# Editing a minibinder against a DUF4124 domain protein

The target, a DUF4124 domain-containing protein from Pseudoalteromonas: MKRLTALLIIPFTCSALDYYKCTTPDGVVFSQFPCEKQQQQQSLSFQSVNTSTKPFAQKDTIDNYIKKQHILHVQSDIKGVEHKISTLKKARLNELAQLKSQLEKHMSKEEKTALKREVKAKRKQIKEEYKDLIDFQKDELKRLKAVLASKR

The starting design, a three-helix minibinder: DFLAFLFRFFRRFLREIKSNQNPEEKRRMLIFVFKRMRKRYGKTKEGRILIPYYYLYLKYIVSEA

A model of the two together, with the target as the first chain:
């Protein structure tokens, strides 16, 4: 009982809530610190400036632009996920190769037998952990592709 | 013990969650870990004790988000 309460705290103790969205002359930045006085709260009314001064030609034109921007965002996210999957596969190969190279060191017969058993167990664990990471990214890819398909 | 269970089997995934800057993605990652714990460890002694507490944690996060 007592140990399970500690787990609920640990995954979130450090950093999830401490950032601010700041508008700067160079664009929007995210900071762990409160914004500079001159830079805060400018973005709240930014969207309404164009609509209050000049009407757009048609509502359908505005809706098409918003739809196009969302599609581009989803397509960019898809590419990022595909890249992450490739990076994870490469990292897995590198870790497995590093683990295998430990067997090429000079050692006694008894040490090598013990090391082979340890390497086999570590190899299984590495494969399982990377499979979880890759499977999550594959689920994200499915989700994003479904979102993209629904935008038509 | 519970921490040791999570770090033993999900250490890399927890590190990825901690480094992620997207709160919505972090929530989906935590839900994914829960599903994997249930699928992989749901019949073990450790899993049968610990998974219900992780489920309560997820409900708390979901109800607050």
């Amino acid at each position: 009982m007592k140990r399970l309460t500690a787990l609920l705290i640990i995954p979130f103790t450090c950093s999830a809530l401490d950032y601010y969205k700041c508008t700067t002359p160079d664009g929007v930045v995210f900071s762990q610190f409160p914004c500079e006085k001159q830079q805060q709260q400018q973005s709240l009314s930014f969207q309404s400036v164009n609509t209050s001064t000049k009407p757009f030609a048609q509502k359908d034109t505005i809706d098409n632009y918003i739809k196009k921007q969302h599609i581009l965002h989803v397509q960019s996210d898809i590419k990022g996920v595909e890249h992450k999957i490739s990076t994870l596969k490469k990292a897995r190969l590198n870790e497995l190769a590093q683990l295998k190279s430990q067997l090429e060191k000079h050692m006694s017969k008894e040490e090598k037998t013990a090391l082979k058993r340890e390497v086999k167990a570590k190899r299984k664990q590495i494969k399982e952990e990377y499979k979880d990471l890759i499977d999550f990214q594959k689920d994200e890819l499915k989700r994003l592709k479904a979102v993209l398909a629904s935008k038509r | 013990d519970f921490l040791a269970f999570l770090f033993r089997f999900f250490r890399r995934f927890l590190r990825e969650i901690k480094s992620n800057q997207n709160p919505e993605e972090k929530r989906r990652m935590l839900i994914f870990v829960f599903k994997r714990m249930r699928k992989r460890y749901g019949k073990t002694k450790e899993g049968r004790i610990l998974i219900p507490y992780y489920y309560l944690y997820l409900k708390y996060i979901v109800s607050e988000a």

The site is helical and largely acidic. The target's Glu95, Glu129, Asp132, Asp135 and Glu140 pair with arginines on the binder's first two helices, while its Leu133 and Phe136 offer a hydrophobic patch. In the steps below, residues numbered 84 or higher are the target's, and the rest are the binder's unless marked otherwise. All structures and binding changes come from computer prediction, with nothing measured in the lab.

## Step 1

What does Ile31→Arg/Arg36→Lys do on helix 2? It is predicted to impair binding severely. Neither side chain at 31 makes steady contact with the target. Lys36 keeps the salt bridges to Asp132 and Asp135 but lies near the like-charged Lys131, and Arg40 loses its bridge to Asp132. Either edit could be responsible, and the starting design remains the running best.

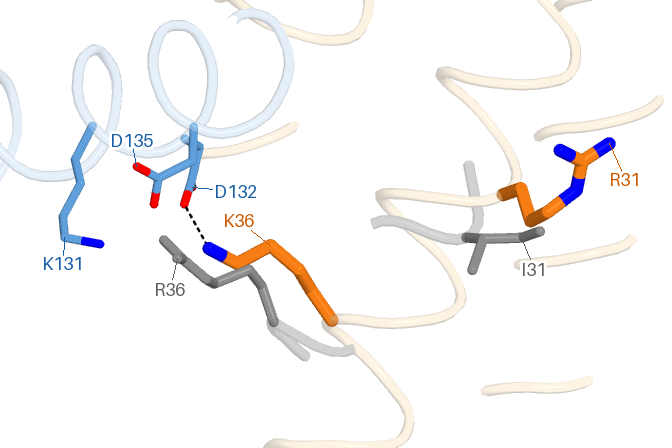
Arg36→Lys/Ile31→Arg with target Lys131, Asp132 and Asp135; in close-ups, old side chains are gray, new ones orange and target residues blue. In every panel, a dashed line is a polar contact in that particular model; only those that persist from model to model count as bonds in the text.

## Step 2

How does Phe10→Asn/Phe13→Tyr fare on helix 1? The design is predicted to bind more weakly, so both edits are dropped. Tyr13 rests against Asp132, Leu133 and Phe136 as phenylalanine did, and position 10 only ever grazed the target. Arg40 again loses Asp132, though Arg8 gains a salt bridge to Glu128. Asparagine's poor fit to helices may contribute.

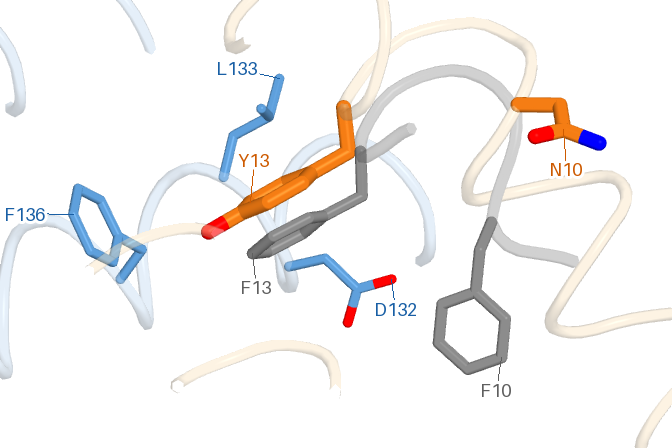
Phe13→Tyr/Phe10→Asn with target Asp132, Leu133 and Phe136.

## Step 3

What comes of Phe13→Trp/Arg36→Lys? The predicted effect is positive, and this becomes the running best. Trp13 meets the same three residues, and its larger ring may cover the hydrophobic patch more fully. Lys36 bridges only to Asp132. As the binder shifts, Phe5 reaches Gln125 and Arg8 pairs with Glu129. Neither edit can take the credit alone.

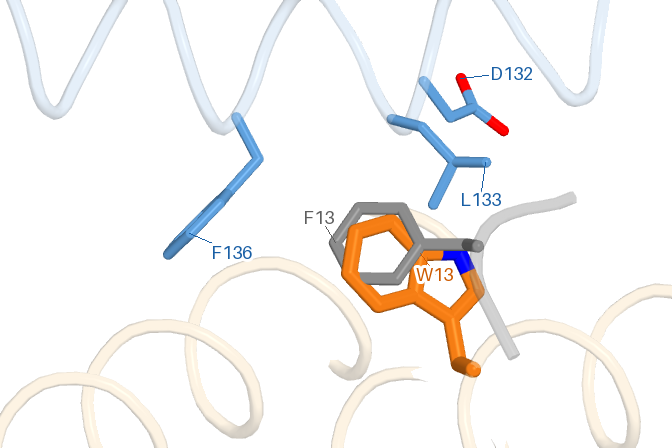
Phe13→Trp with target Asp132, Leu133 and Phe136, the old binder laid onto the new pose.

## Step 4

Does Val62→Ala/Glu64→Gln matter? Predicted binding is essentially unchanged, and the edits are not kept. Both positions lie at the end of helix 3, with no lasting target contact before or after.

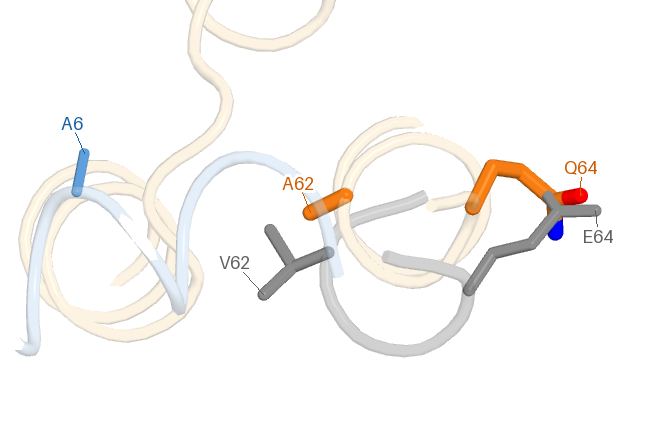
Val62→Ala/Glu64→Gln with the target's Ala6.

## Step 5

What about Phe9→Tyr/Glu25→Val? The design is predicted to bind more tightly and becomes the running best. Phe9 only brushed Asp132, whereas Tyr9 lies against Glu129 and Asp132 and hydrogen-bonds to the latter. Val25 keeps the contact with Phe136 while removing a negative charge near Glu140. Both changes plausibly help, even though Lys36 loses its salt bridge.

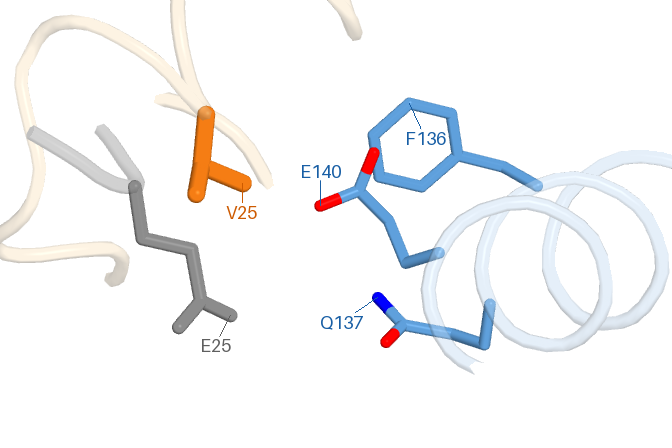
Glu25→Val with target Phe136, Gln137 and Glu140.

## Step 6

How does the design respond to Trp13→Glu/Val25→Lys? It underperforms badly in silico, and the model cannot place it reliably. There are no new contacts to read, but both edits put charges where nonpolar side chains met Phe136, and Glu13 would probably also repel Asp132. Trp13 and Val25 stay.

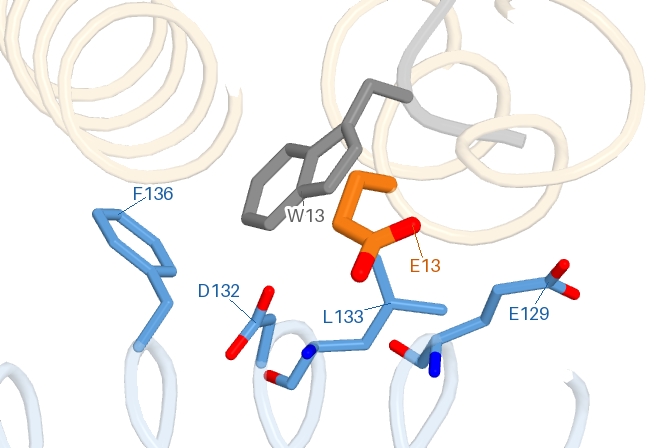
Trp13→Glu with target Glu129, Asp132, Leu133 and Phe136, the variant laid onto the earlier design's pose.

## Step 7

What happens with Tyr9→Phe/Trp13→Phe? The modelled interaction gets much weaker, and the pair is discarded. Phe13 keeps the same neighbors, but Phe9 has no hydroxyl for Asp132 and only skims Glu128 and Glu129. Phe5 loses its contacts too. Lys36 regains salt bridges to Asp132 and Asp135, which apparently cannot compensate.

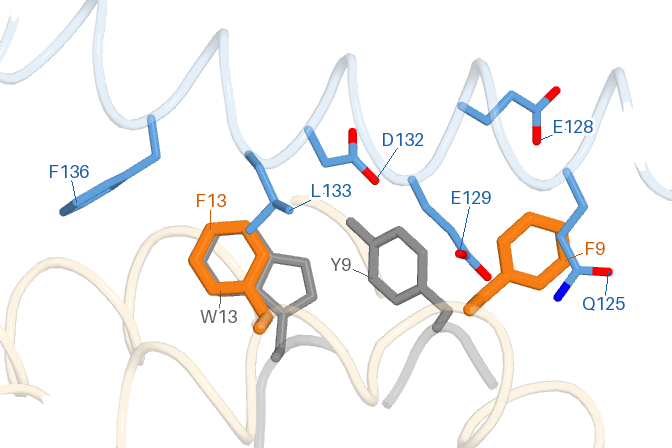
Trp13→Phe/Tyr9→Phe with target Gln125, Glu128, Glu129, Asp132, Leu133 and Phe136, the old binder laid onto the new pose.

## Step 8

Where does Met29→Leu/Arg40→His lead on helix 2? The predicted effect is neutral, so the running best stands. Leu29 takes over methionine's nonpolar contact with Phe136. His40 replaces salt bridges to Glu128 and Asp132 with hydrogen bonds, suggesting that this position does not need a full positive charge.

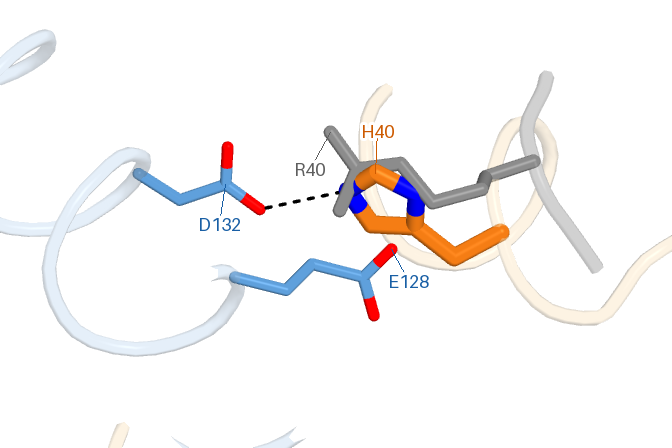
Arg40→His with target Glu128 and Asp132, the old binder laid onto the new pose.

## Step 9

What is the effect of Phe5→Met/Phe32→Leu? It is predicted to impair binding sharply and is not adopted. Met5 lets go of Gln125 and Glu129. Phe32 spanned Asp132, Asp135 and Phe136, but the smaller Leu32 reaches only Phe136. The lost coverage may unsettle the whole binder, since Arg8 also gives up its polar contacts.

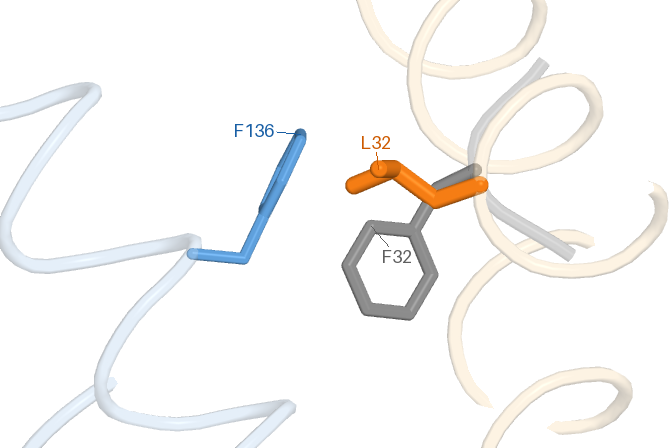
Phe32→Leu with target Phe136, the old binder laid onto the new pose.

## Step 10

How does Arg12→Tyr/Lys36→Leu compare? The predicted effect is negative, and the running best holds. Tyr12 still lies along Glu129, Tyr130 and Leu133, but it trades salt bridges with Glu95 and Glu129 for a hydrogen bond to Glu95. Leu36 still touches Asp132. Removing two positive charges from beside an acidic surface is a plausible cause.

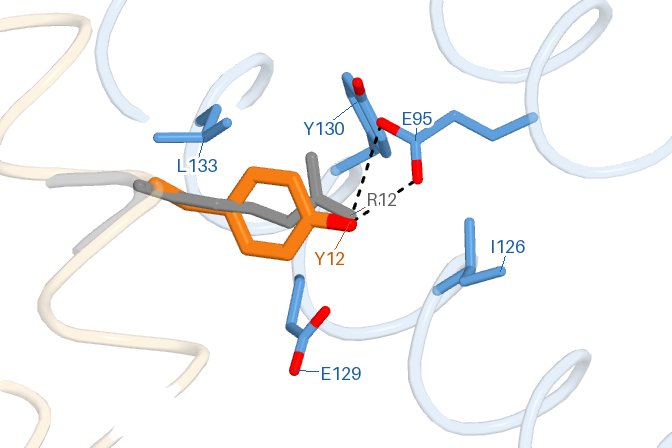
Arg12→Tyr with target Glu95, Ile126, Glu129, Tyr130 and Leu133.

## Step 11

What follows from Tyr9→His/Met29→Phe? The design is predicted to bind far more weakly and is set aside. Phe29 adds Leu133 to its contact with Phe136, but His9 keeps only Glu129, and Phe5 comes away from the target. Histidine may be too short to make tyrosine's hydrogen bond to Asp132, though the bulkier Phe29 could share the blame.

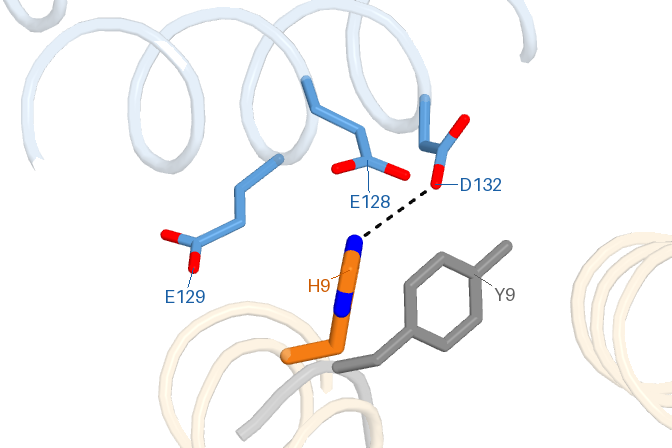
Tyr9→His with target Glu128, Glu129 and Asp132, the old binder laid onto the new pose.

## Step 12

And Tyr9→Phe/Lys36→Thr? The modelled interaction weakens greatly, so neither edit is kept. The binder stays in place, yet Phe9 hardly reaches Glu129 or Asp132, and Thr36 only grazes Asp132. As in steps 7 and 11, a large loss accompanies removal of Tyr9's hydrogen bond, which points to its hydroxyl without isolating it.

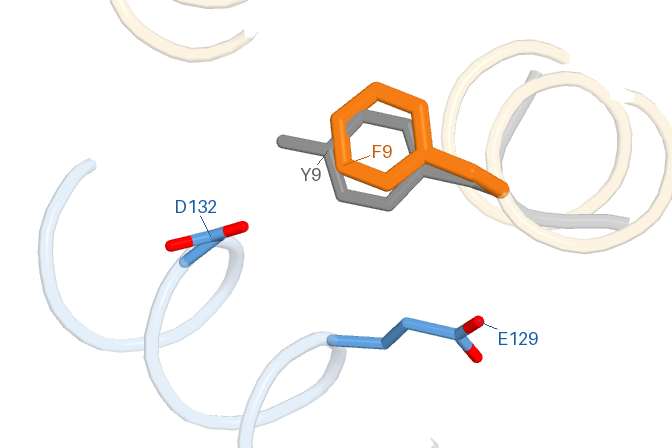
Tyr9→Phe with target Glu129 and Asp132.

## Step 13

What does Arg12→Gly/Arg40→Gln bring? It underperforms the running best in silico and is dropped. Both positions lose their salt bridges and keep only glancing contacts, and glycine also tends to loosen a helix. Arg8 picks up Glu95 and Lys36 pairs with Asp132, perhaps cushioning the loss.

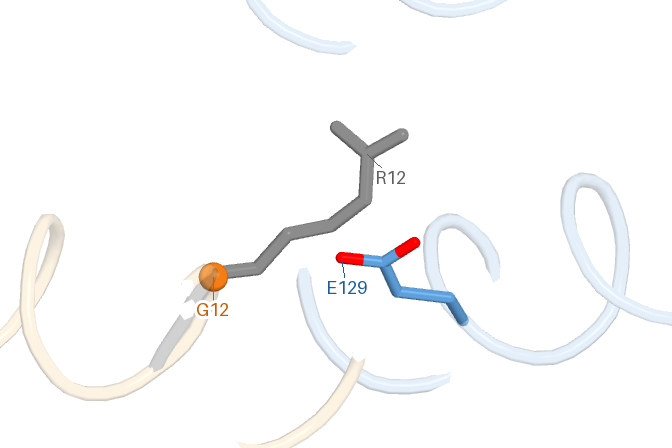
Arg12→Gly with target Glu129, the old binder laid onto the new pose.

## Step 14

How does Glu16→Ser/Phe32→Trp turn out? The predicted effect is strongly negative, with no trustworthy bound arrangement. Serine cannot form Glu16's salt bridge to Lys84, and tryptophan may be too bulky for Phe32's place against Asp132, Asp135 and Phe136. Either might explain the result, and neither is carried forward.

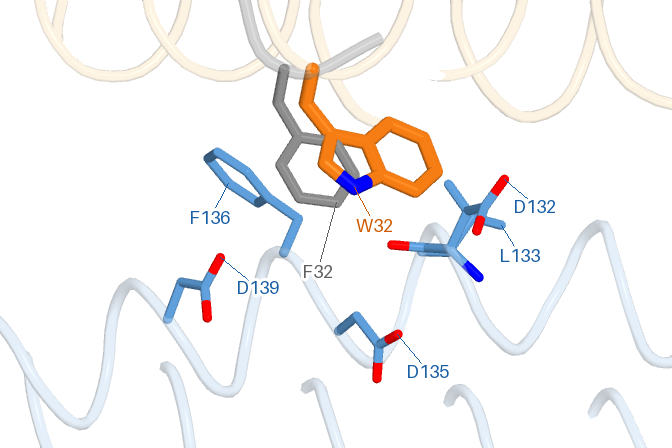
Phe32→Trp with target Asp132, Leu133, Asp135, Phe136 and Asp139, the variant laid onto the earlier design's pose.

## Step 15

What does Phe5→Met/Arg28→Met change? Predicted binding stays about level, so the running best remains. Met5 touches Gln125 and makes a backbone hydrogen bond with it. Met28 keeps Phe136 and sheds both the attraction to Glu140 and the like-charge encounter with Arg143, which may cancel out. Since Met5 is tolerated here, Leu32 looks the likelier cause in step 9.

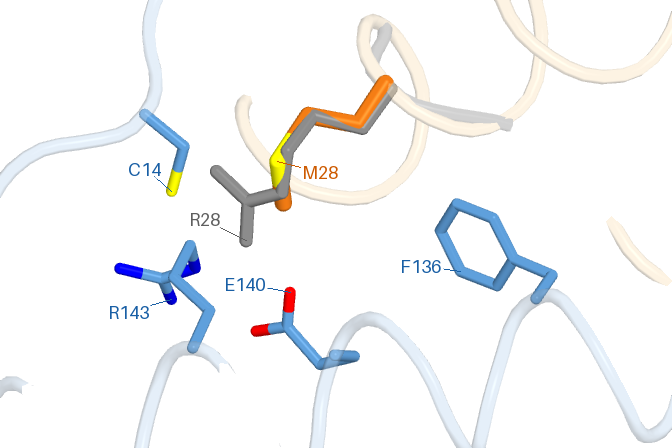
Arg28→Met with the target's Cys14, Phe136, Glu140 and Arg143, the old binder laid onto the new pose.

## Step 16

What results from Arg40→Lys/Tyr41→Leu? The pair is predicted to impair binding and is left behind. Lys40 keeps both salt bridges but fits less closely against Glu128, and Leu41 loses tyrosine's hydrogen bond to that residue. The same bond vanished at no evident cost in steps 8 and 15, so the contacts do not fully explain this result.

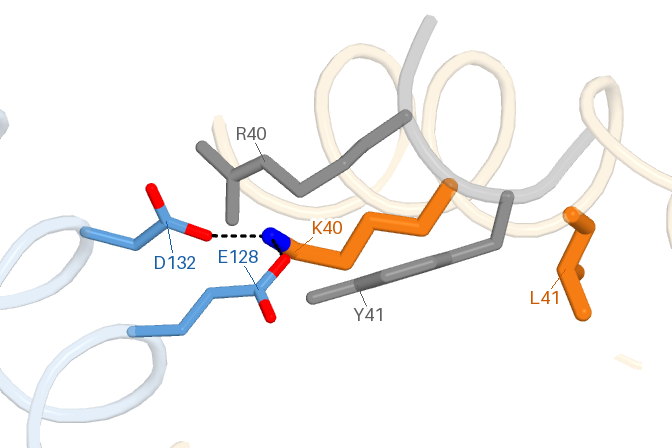
Arg40→Lys/Tyr41→Leu with target Glu128 and Asp132, the old binder laid onto the new pose.

## Step 17

How does Phe5→Ile/Arg40→Ile perform? It roughly matches the running best in silico without replacing it. Ile5 holds on to Gln125, while Ile40 forfeits both salt bridges. New pairings of Arg8 with Glu95 and Lys36 with Asp132 may compensate. This tolerance at position 40 suggests that losing Arg12 mattered more in step 13.

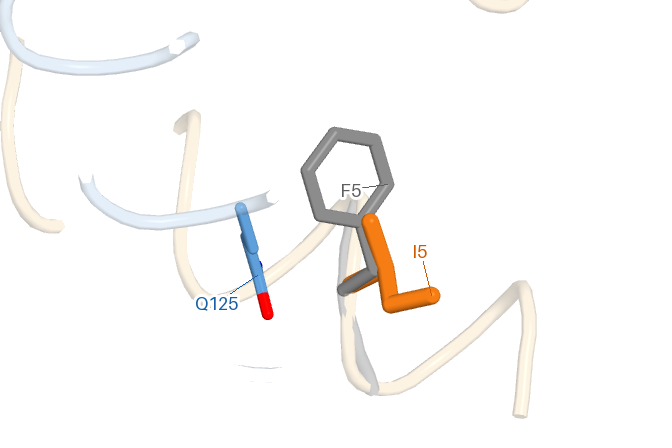
Phe5→Ile with target Gln125, the old binder laid onto the new pose.

## Step 18

What about Phe5→Val/Lys36→Trp? The design is predicted to bind much more weakly, and its position on the target becomes uncertain. Valine may be too short to reach Gln125, or tryptophan may crowd Asp132, but there are no dependable contacts to decide between them. Both edits are discarded.

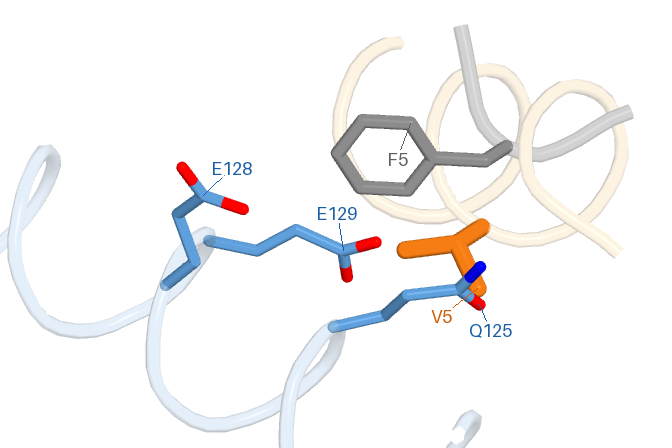
Phe5→Val with target Gln125, Glu128 and Glu129, the variant laid onto the earlier design's pose.

## Step 19

What does Phe5→Leu/Arg28→Lys do? The modelled interaction is about as strong as before, and the edits are not taken up. Leu5 keeps Gln125 but not Glu129. Lys28 behaves much like arginine, touching Phe136 and pairing with Glu140 while still close to Arg143.

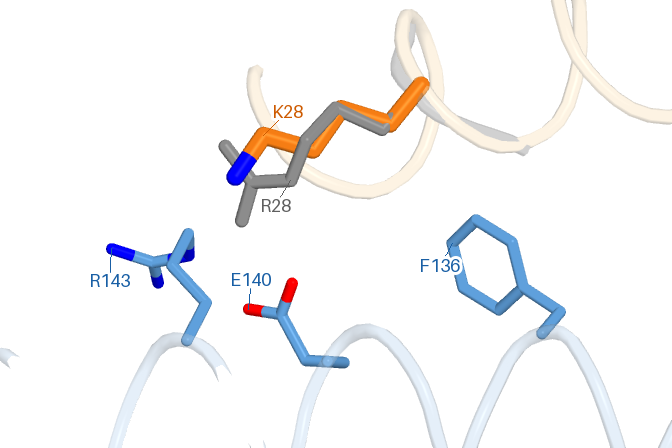
Arg28→Lys with target Phe136, Glu140 and Arg143.

## The overall best

The best design comes from step 5 and carries Phe9→Tyr/Phe13→Trp/Glu25→Val/Arg36→Lys. It outperforms the start in silico, with a confidently predicted interface.

Its sequence: DFLAFLFRYFRRWLREIKSNQNPEVKRRMLIFVFKKMRKRYGKTKEGRILIPYYYLYLKYIVSEA

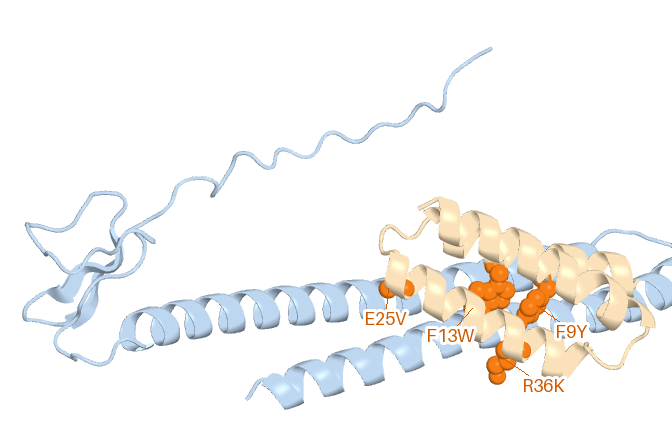
The whole final complex, with the target pale blue, the binder pale orange and side chains that differ from the start as orange spheres.

## What this target wants

Because the edits came in pairs, these preferences are inferences. The predictions favor a nonpolar cluster around the target's Leu133 and Phe136, made of binder Trp13, Val25, Met or Leu at 29, and Phe32. Around it they favor polar partners: Tyr9 hydrogen-bonding to Asp132, Arg12 bridging Glu95 and Glu129, and probably Glu16 pairing with Lys84.

The edges look more forgiving. In at least one pairing each, binder position 5 accepts Met, Ile or Leu, position 28 accepts Met or Lys, and position 40 accepts His or Ile. Lys36 and Tyr41 are worth retaining, although their roles are less clear.

The predictions argue against replacing Tyr9 or Arg12, changing the size of Phe32, or putting charges at both 13 and 25 beside the target's hydrophobic patch.